Sequence variants of a minibinder against an arsenate reductase family protein

Target sequence: MGGGRSPAHRLPDLVRGTAAHHRGRPRRRGSGRMTTEIWHNPRCSKSRAAKAALDEAGVSYTERRYLDDPPTAEELDEVLTRIGADPWDVARLNEPIAKELDLKNLERDRARWIEVMVANPVLIQRPIVLTGDGKAVVARDPESVRRALDSA

Starting binder, 86 residues: SLATLFRDFDAFLALADDPNVVFEEEEDRKEAAMIRKLLKEHPEVKNLSPEEKFERYLAFAKKNAPNDPDVQALDALYQIMKELRQ

Modelled complex:
Amino acid sequence: MGGGRSPAHRLPDLVRGTAAHHRGRPRRRGSGRMTTEIWHNPRCSKSRAAKAALDEAGVSYTERRYLDDPPTAEELDEVLTRIGADPWDVARLNEPIAKELDLKNLERDRARWIEVMVANPVLIQRPIVLTGDGKAVVARDPESVRRALDSA
Amino acid sequence: SLATLFRDFDAFLALADDPNVVFEEEEDRKEAAMIRKLLKEHPEVKNLSPEEKFERYLAFAKKNAPNDPDVQALDALYQIMKELRQ
């Protein structure tokens, strides 16, 4: 079924009083939900645990190996917005590169921190789970993993 | 799933056992170092099932670094995984 012929539609159910319903089922998981994605580092125990939790809960997800396929500045900005965080809240400041760059003393300018982090993706805390409701969480403890599962 | 957790840990243990593998992130280097210590002290672990390897690692890490927040977090996450299995 091609997408072109239906959309414009107009939404359909107008006849029975309408809908107001959203069109929402369209979404992949119906309700407008997005596909869950995990930014995964298989060398990180918390990243492995979060991935295993998604599997156990039966969540369909895609995996982004962000160290091999780094985000663009625009992608990281969007992910931070979904988390509701500033870049310095999810930066790994104990890494050698963070110390070399003296990142803890860098002026807290969002764009500048994002540029540094996409140039040095080891600085990005992991895992990040981008959930089906359009939010995201850094899933490194029981509470955050449970939130990721609930939002998936 | 727990099976996924165990298999992925087993793969990581194999990387940690390889002296040519470089771990760029500090947290990962710490875990690899703990695995190397485990394997040096208990070489029979290499021949265990993935589940037994993970269990032995977690017990060893909790004994050797009980106050390490990363070890505590892994332990807590493992408990969540067990709860999810029901």

The site on this arsenate reductase family protein had two chemical faces. One was basic, lined by target R43, K46, R48, R92, R126 and R140, and met binder carboxylates such as E27 and E31. The other offered the nonpolar target residues A49, A52, A53, P142, V145 and L149 to binder helices 1 and 5. All structures here were predicted, and all binding outcomes were inferred from them rather than measured. Each variant was compared with its parent, the best design up to that point.

The first variant combined E26K, E31A and M81L and ranked far lower. In the parent, E26 and E31 of binder helix 2 made a backbone hydrogen bond to target E95 and a salt bridge to target R48, respectively, while binder M81 in helix 5 lay against target A52 and A53. The variant could not be placed reliably on the target, and no single mutation could be blamed.

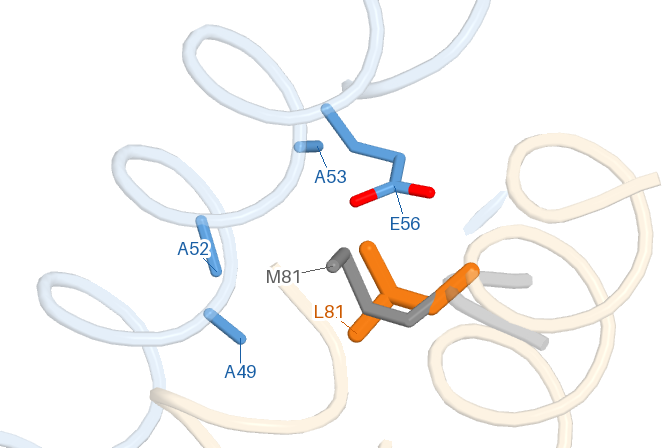
M81L is shown with target A49, A52, A53 and E56, with the old side chain gray, the new one orange and target residues blue. Each close-up shows one of several predicted models, with close polar atoms joined by dashes; the text goes by what most predictions agree on, which may be fewer bonds.

Together, L5V, D8E and E31L were predicted to weaken binding greatly. In helix 1, binder L5 had rested on target R48 and A49, and binder D8 on that same arginine. Again the binding geometry was uncertain. Both triple variants had removed the carboxylate of binder E31, making it a shared suspect.

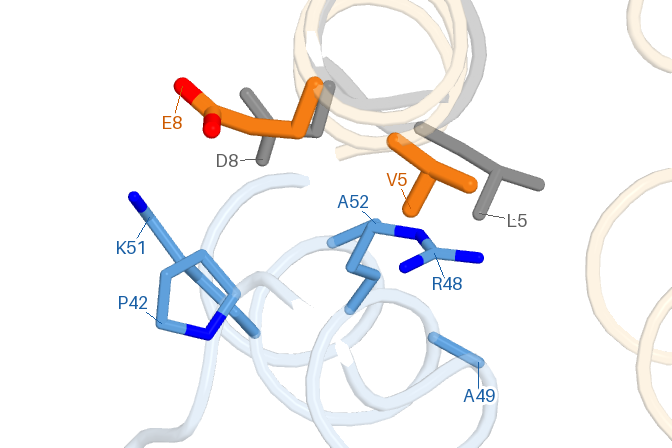
D8E and L5V are overlaid on the parent's pose near target R48, A49, K51 and A52.

E31Q alone was predicted to bind far worse. Glutamine is about the size of glutamate but uncharged, and the salt bridge to target R48 gave way to glancing contact with target R43, S45 and R48. This suggested that the charge itself mattered, and that its loss could have sufficed to undermine both triple variants.

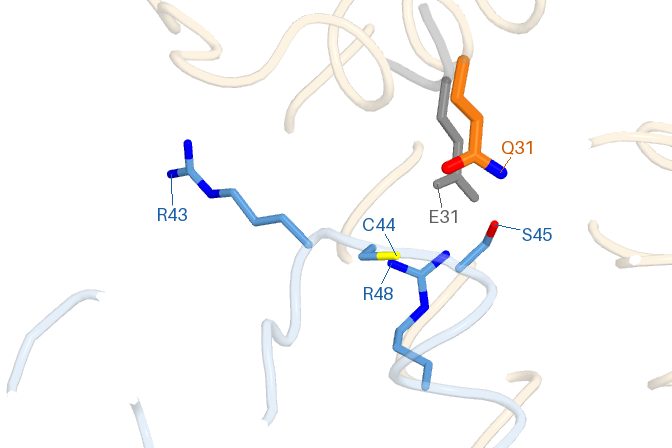
E31Q is shown with target R43, C44, S45 and R48.

L74E was predicted to be beneficial and was carried forward. The helix 5 leucine had leaned on target S45, which the glutamate only grazed. No new contact explained the gain, though an acid may suit the basic surroundings better than a hydrocarbon does.

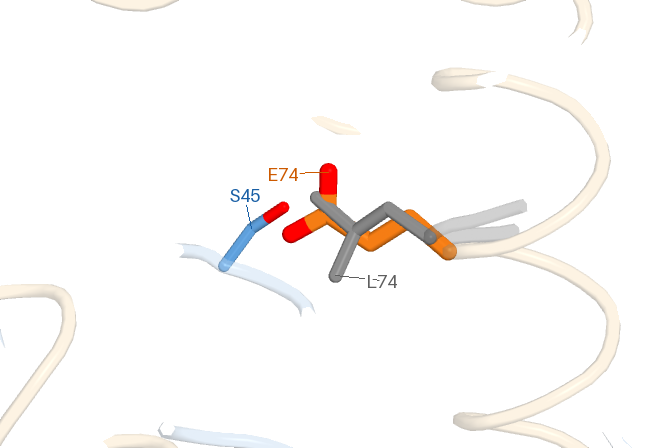
L74E is shown beside target S45.

L84K, near the end of helix 5, was predicted to destabilize the complex severely. Leucine had nestled against target A53, E56 and L149, whereas lysine scarcely reached E56, and binder I80 also lost contact with target R146. A charged tip was probably a poor replacement for a branched hydrocarbon on this largely nonpolar patch.

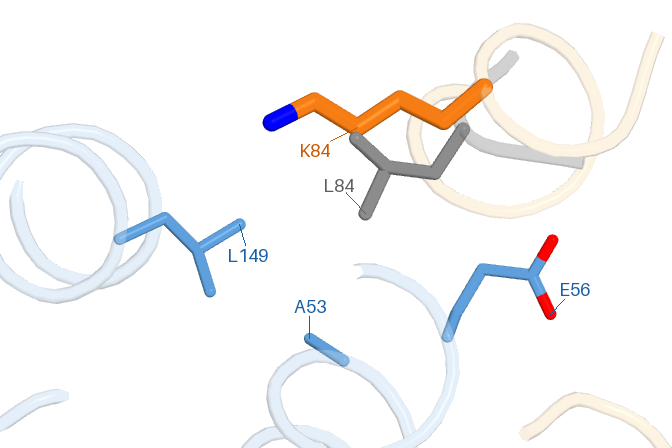
L84K is shown with target A53, E56 and L149.

The helix 2 variant D28E ranked higher and became the parent. Both acids lay against target R43, but glutamate exchanged the aspartate's salt bridge with target R126 for a hydrogen bond to target N41. The extra methylene may have placed the carboxylate more comfortably, a reminder that a salt bridge is not automatically the preferable contact.

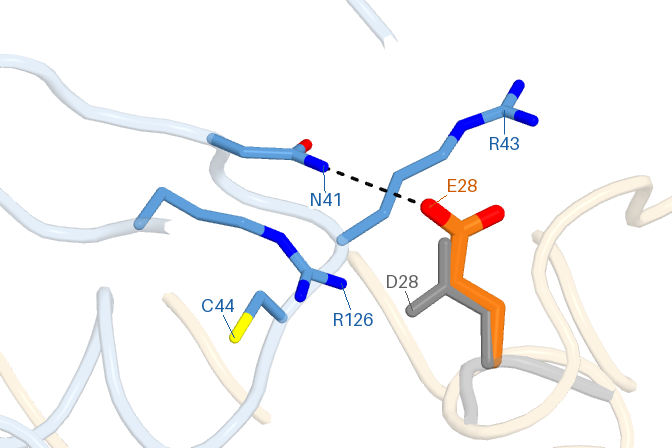
D28E is shown with target N41, R43, C44 and R126.

A76F was predicted to be strongly deleterious. Alanine and phenylalanine both touched target P142, but the neighboring binder L77 lost its contact with target K46. The bulky ring plausibly disturbed the seating of helix 5 where a methyl group had allowed a close approach.

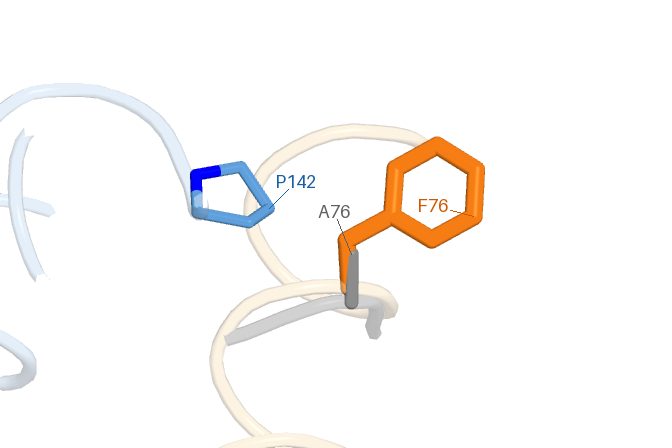
A76F is shown beside target P142.

At the binder's N-terminus, S1T was predicted to be neutral. Threonine preserved the hydrogen bond between the binder's backbone and that of target A52, and added contact with target D55 and E56. A main-chain bond needs no particular side chain, which may explain the tolerance. The parent kept serine.

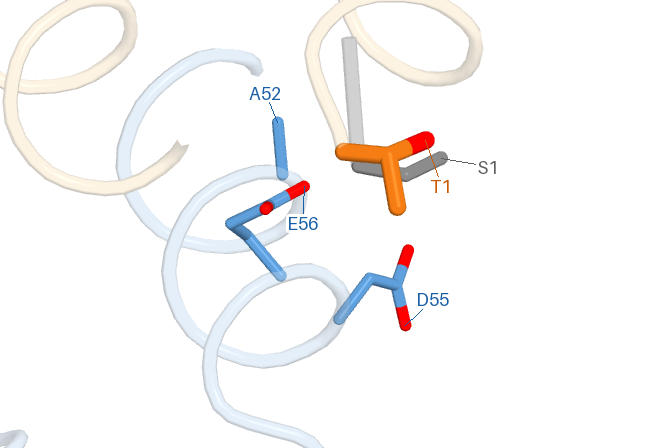
S1T is shown with target A52, D55 and E56.

E24Y, in the loop before helix 2, ranked about level with the parent and was not retained. Glutamate had only brushed target E95, and tyrosine made similarly faint contact with target E95 and P96, consistent with a position at the rim of the interface.

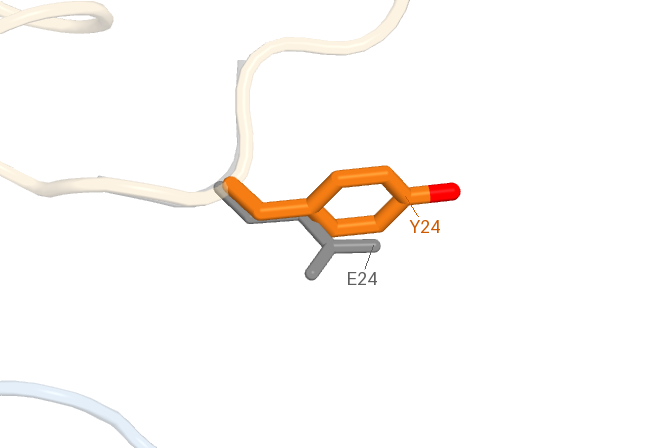
E24Y is shown with no target residue near enough to be drawn.

At the same position, E24N was predicted to weaken binding sharply. Asparagine also merely skimmed target E95 and P96, so local contacts did not explain the result, and neither did the lost charge, which tyrosine had shed too. Farther away, binder F12 came off target R43 and R48, binder S1 moved its backbone hydrogen bond from target A52 to D55, and binder L5 gained one to target R48. Helix 1 may have shifted.

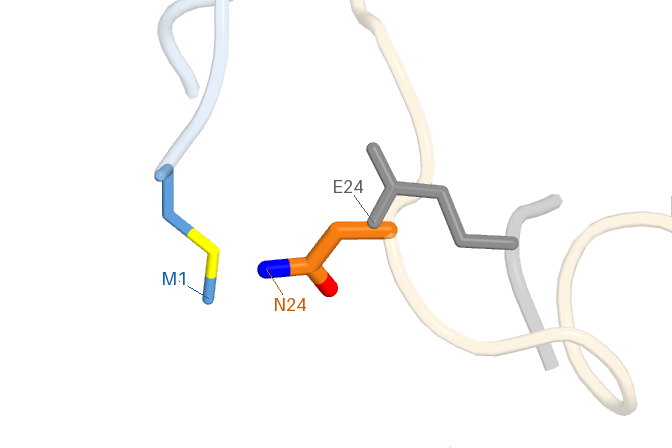
E24N is shown with target M1.

I80L was predicted to strengthen binding and passed into the parent. In helix 5, isoleucine had contacted target P142 and R146, and leucine kept both while also reaching target V145. These side chains are isomers, so the benefit probably came from shape, with a branch farther from the backbone fitting the nonpolar surface better.

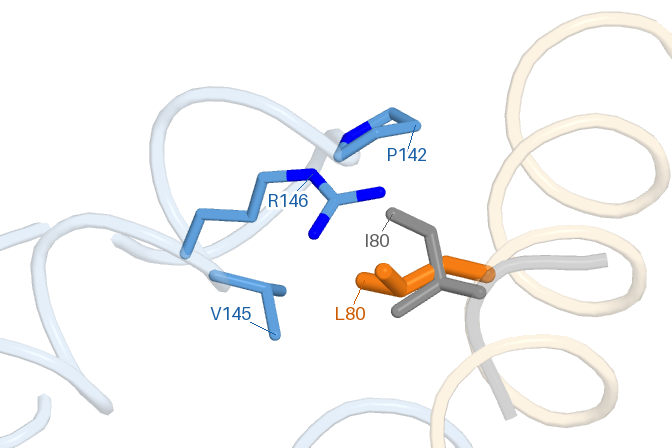
I80L is shown with target P142, V145 and R146.

D8Q left predicted binding essentially unchanged. Like aspartate, glutamine lay against target R48, and it added hydrogen bonds to target H40 and the backbone of target R48. Polar groups give up water to form such bonds, which may have canceled the benefit. Aspartate stayed in the parent.

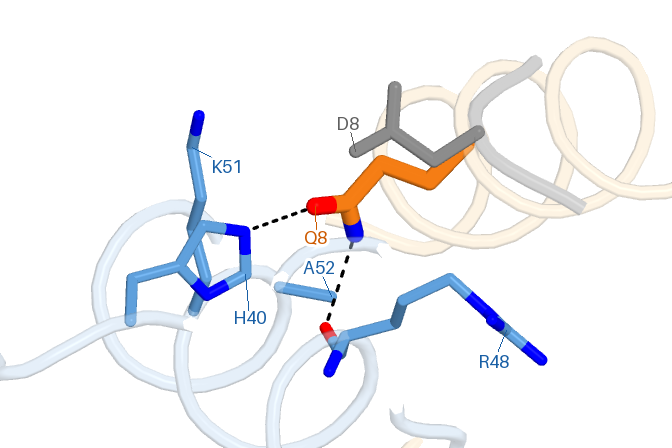
D8Q is shown with target H40, R48, K51 and A52.

The combination of E25D, E26T and M81I was predicted to stabilize the complex, and all three mutations were kept. In the loop, binder D25 retained the salt bridges to target R92 and R126 and remained near the like charge of target E95, but lost the hydrogen bond to target N41 and the packing against target E95 and V122. Binder E26 had hardly engaged target E95 in this parent, whereas T26 settled against it and hydrogen bonded through both backbone and side chain.

In helix 5 of the same variant, binder I81 contacted target A49, A53 and E56, where methionine had covered A52 and A53. Helix 1 also adjusted, with changes that included a new salt bridge from binder D8 to target K51 and a backbone hydrogen bond from binder L2 to target E56. Replacing an acid beside target E95 with a hydroxyl made chemical sense, but the credit could not be divided among the mutations.

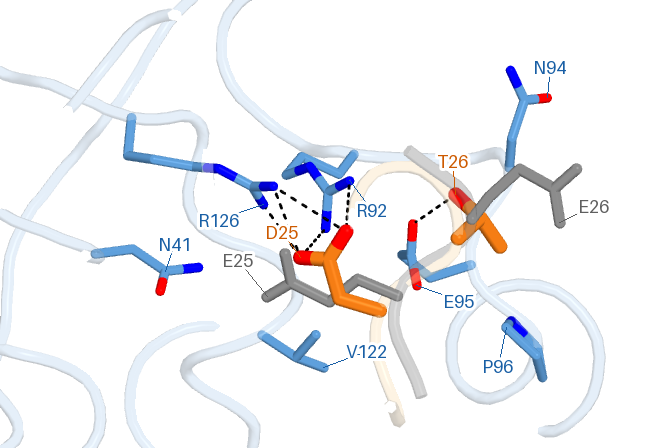
E25D and E26T are shown with target N41, R92, E95, V122 and R126.

F9W, in helix 1, was predicted to bind about as well as the parent and was set aside. Either ring made only marginal contact with target R48, so the larger one apparently had little to offer. Binder T4 lost its packing against target D55 without evident cost.

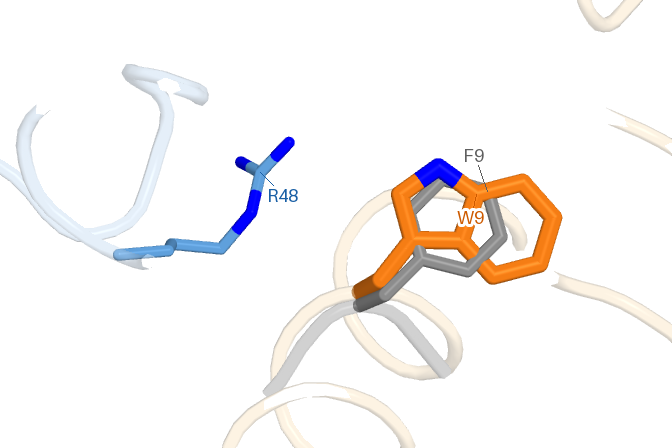
F9W is shown beside target R48.

The prediction for R85H, at the end of helix 5, was neutral, and arginine remained. Both side chains rested on target E56, and histidine added a hydrogen bond to it. Binder S1 gained contacts with target D55 and E56, while binder T4 lost packing against target D55. These peripheral changes may have been too small to matter or may have offset one another.

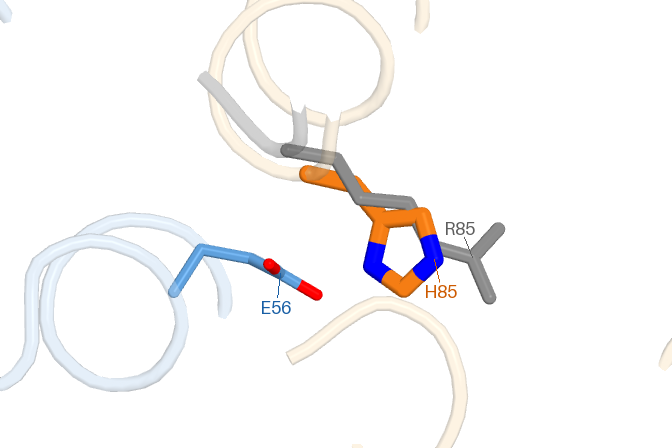
R85H is shown beside target E56.

E28R ranked far lower than the parent. The glutamate's hydrogen bond to target N41 and its contact with target R43 disappeared, and the arginine put a positive charge near target R126. Binder T4 and L5 also lost their hold on target D55 and R48, respectively. Repulsion within the basic patch was a likely cause, perhaps compounded by bulk, given that both smaller, acidic residues had been accommodated here.

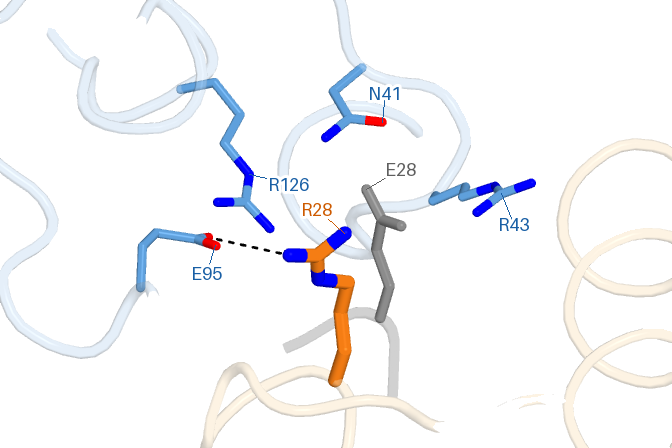
E28R is shown with target N41, R43, E95 and R126.

The best design carried E25D, E26T, D28E, L74E, I80L and M81I. It ranked far higher than the start, and its interface was predicted with confidence.

Its sequence: SLATLFRDFDAFLALADDPNVVFEDTEERKEAAMIRKLLKEHPEVKNLSPEEKFERYLAFAKKNAPNDPDVQAEDALYQLIKELRQ

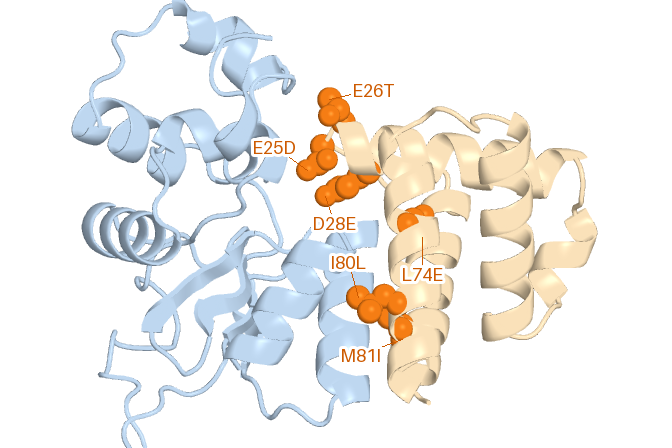
The whole final complex is shown with the target pale blue, the binder pale orange and the side chains that differ from the start as orange spheres.

Against the target's basic face, the predictions favored an acidic binder surface. The clearest cases were binder E31, paired with target R48, and binder E28, reaching target N41. Binder E27 bridged target K46, R92, R126 and R140, although it was never varied. Glutamate was also preferred to leucine at binder position 74. Binder D25, facing target R92 and R126, and binder T26, facing target E95, were supported only as a group with binder I81.

Against the nonpolar face, the predictions favored closely fitted aliphatic side chains on binder helix 5: a small alanine at 76 and leucines at 80 and 84, alongside the unvaried L77. They disfavored neutralizing binder position 31, placing a positive charge at 28 or 84, adding a large ring at 76 and, for unclear reasons, using asparagine at 24. Extra contacts or bulk at binder positions 1, 8, 9 and 85 brought no predicted advantage.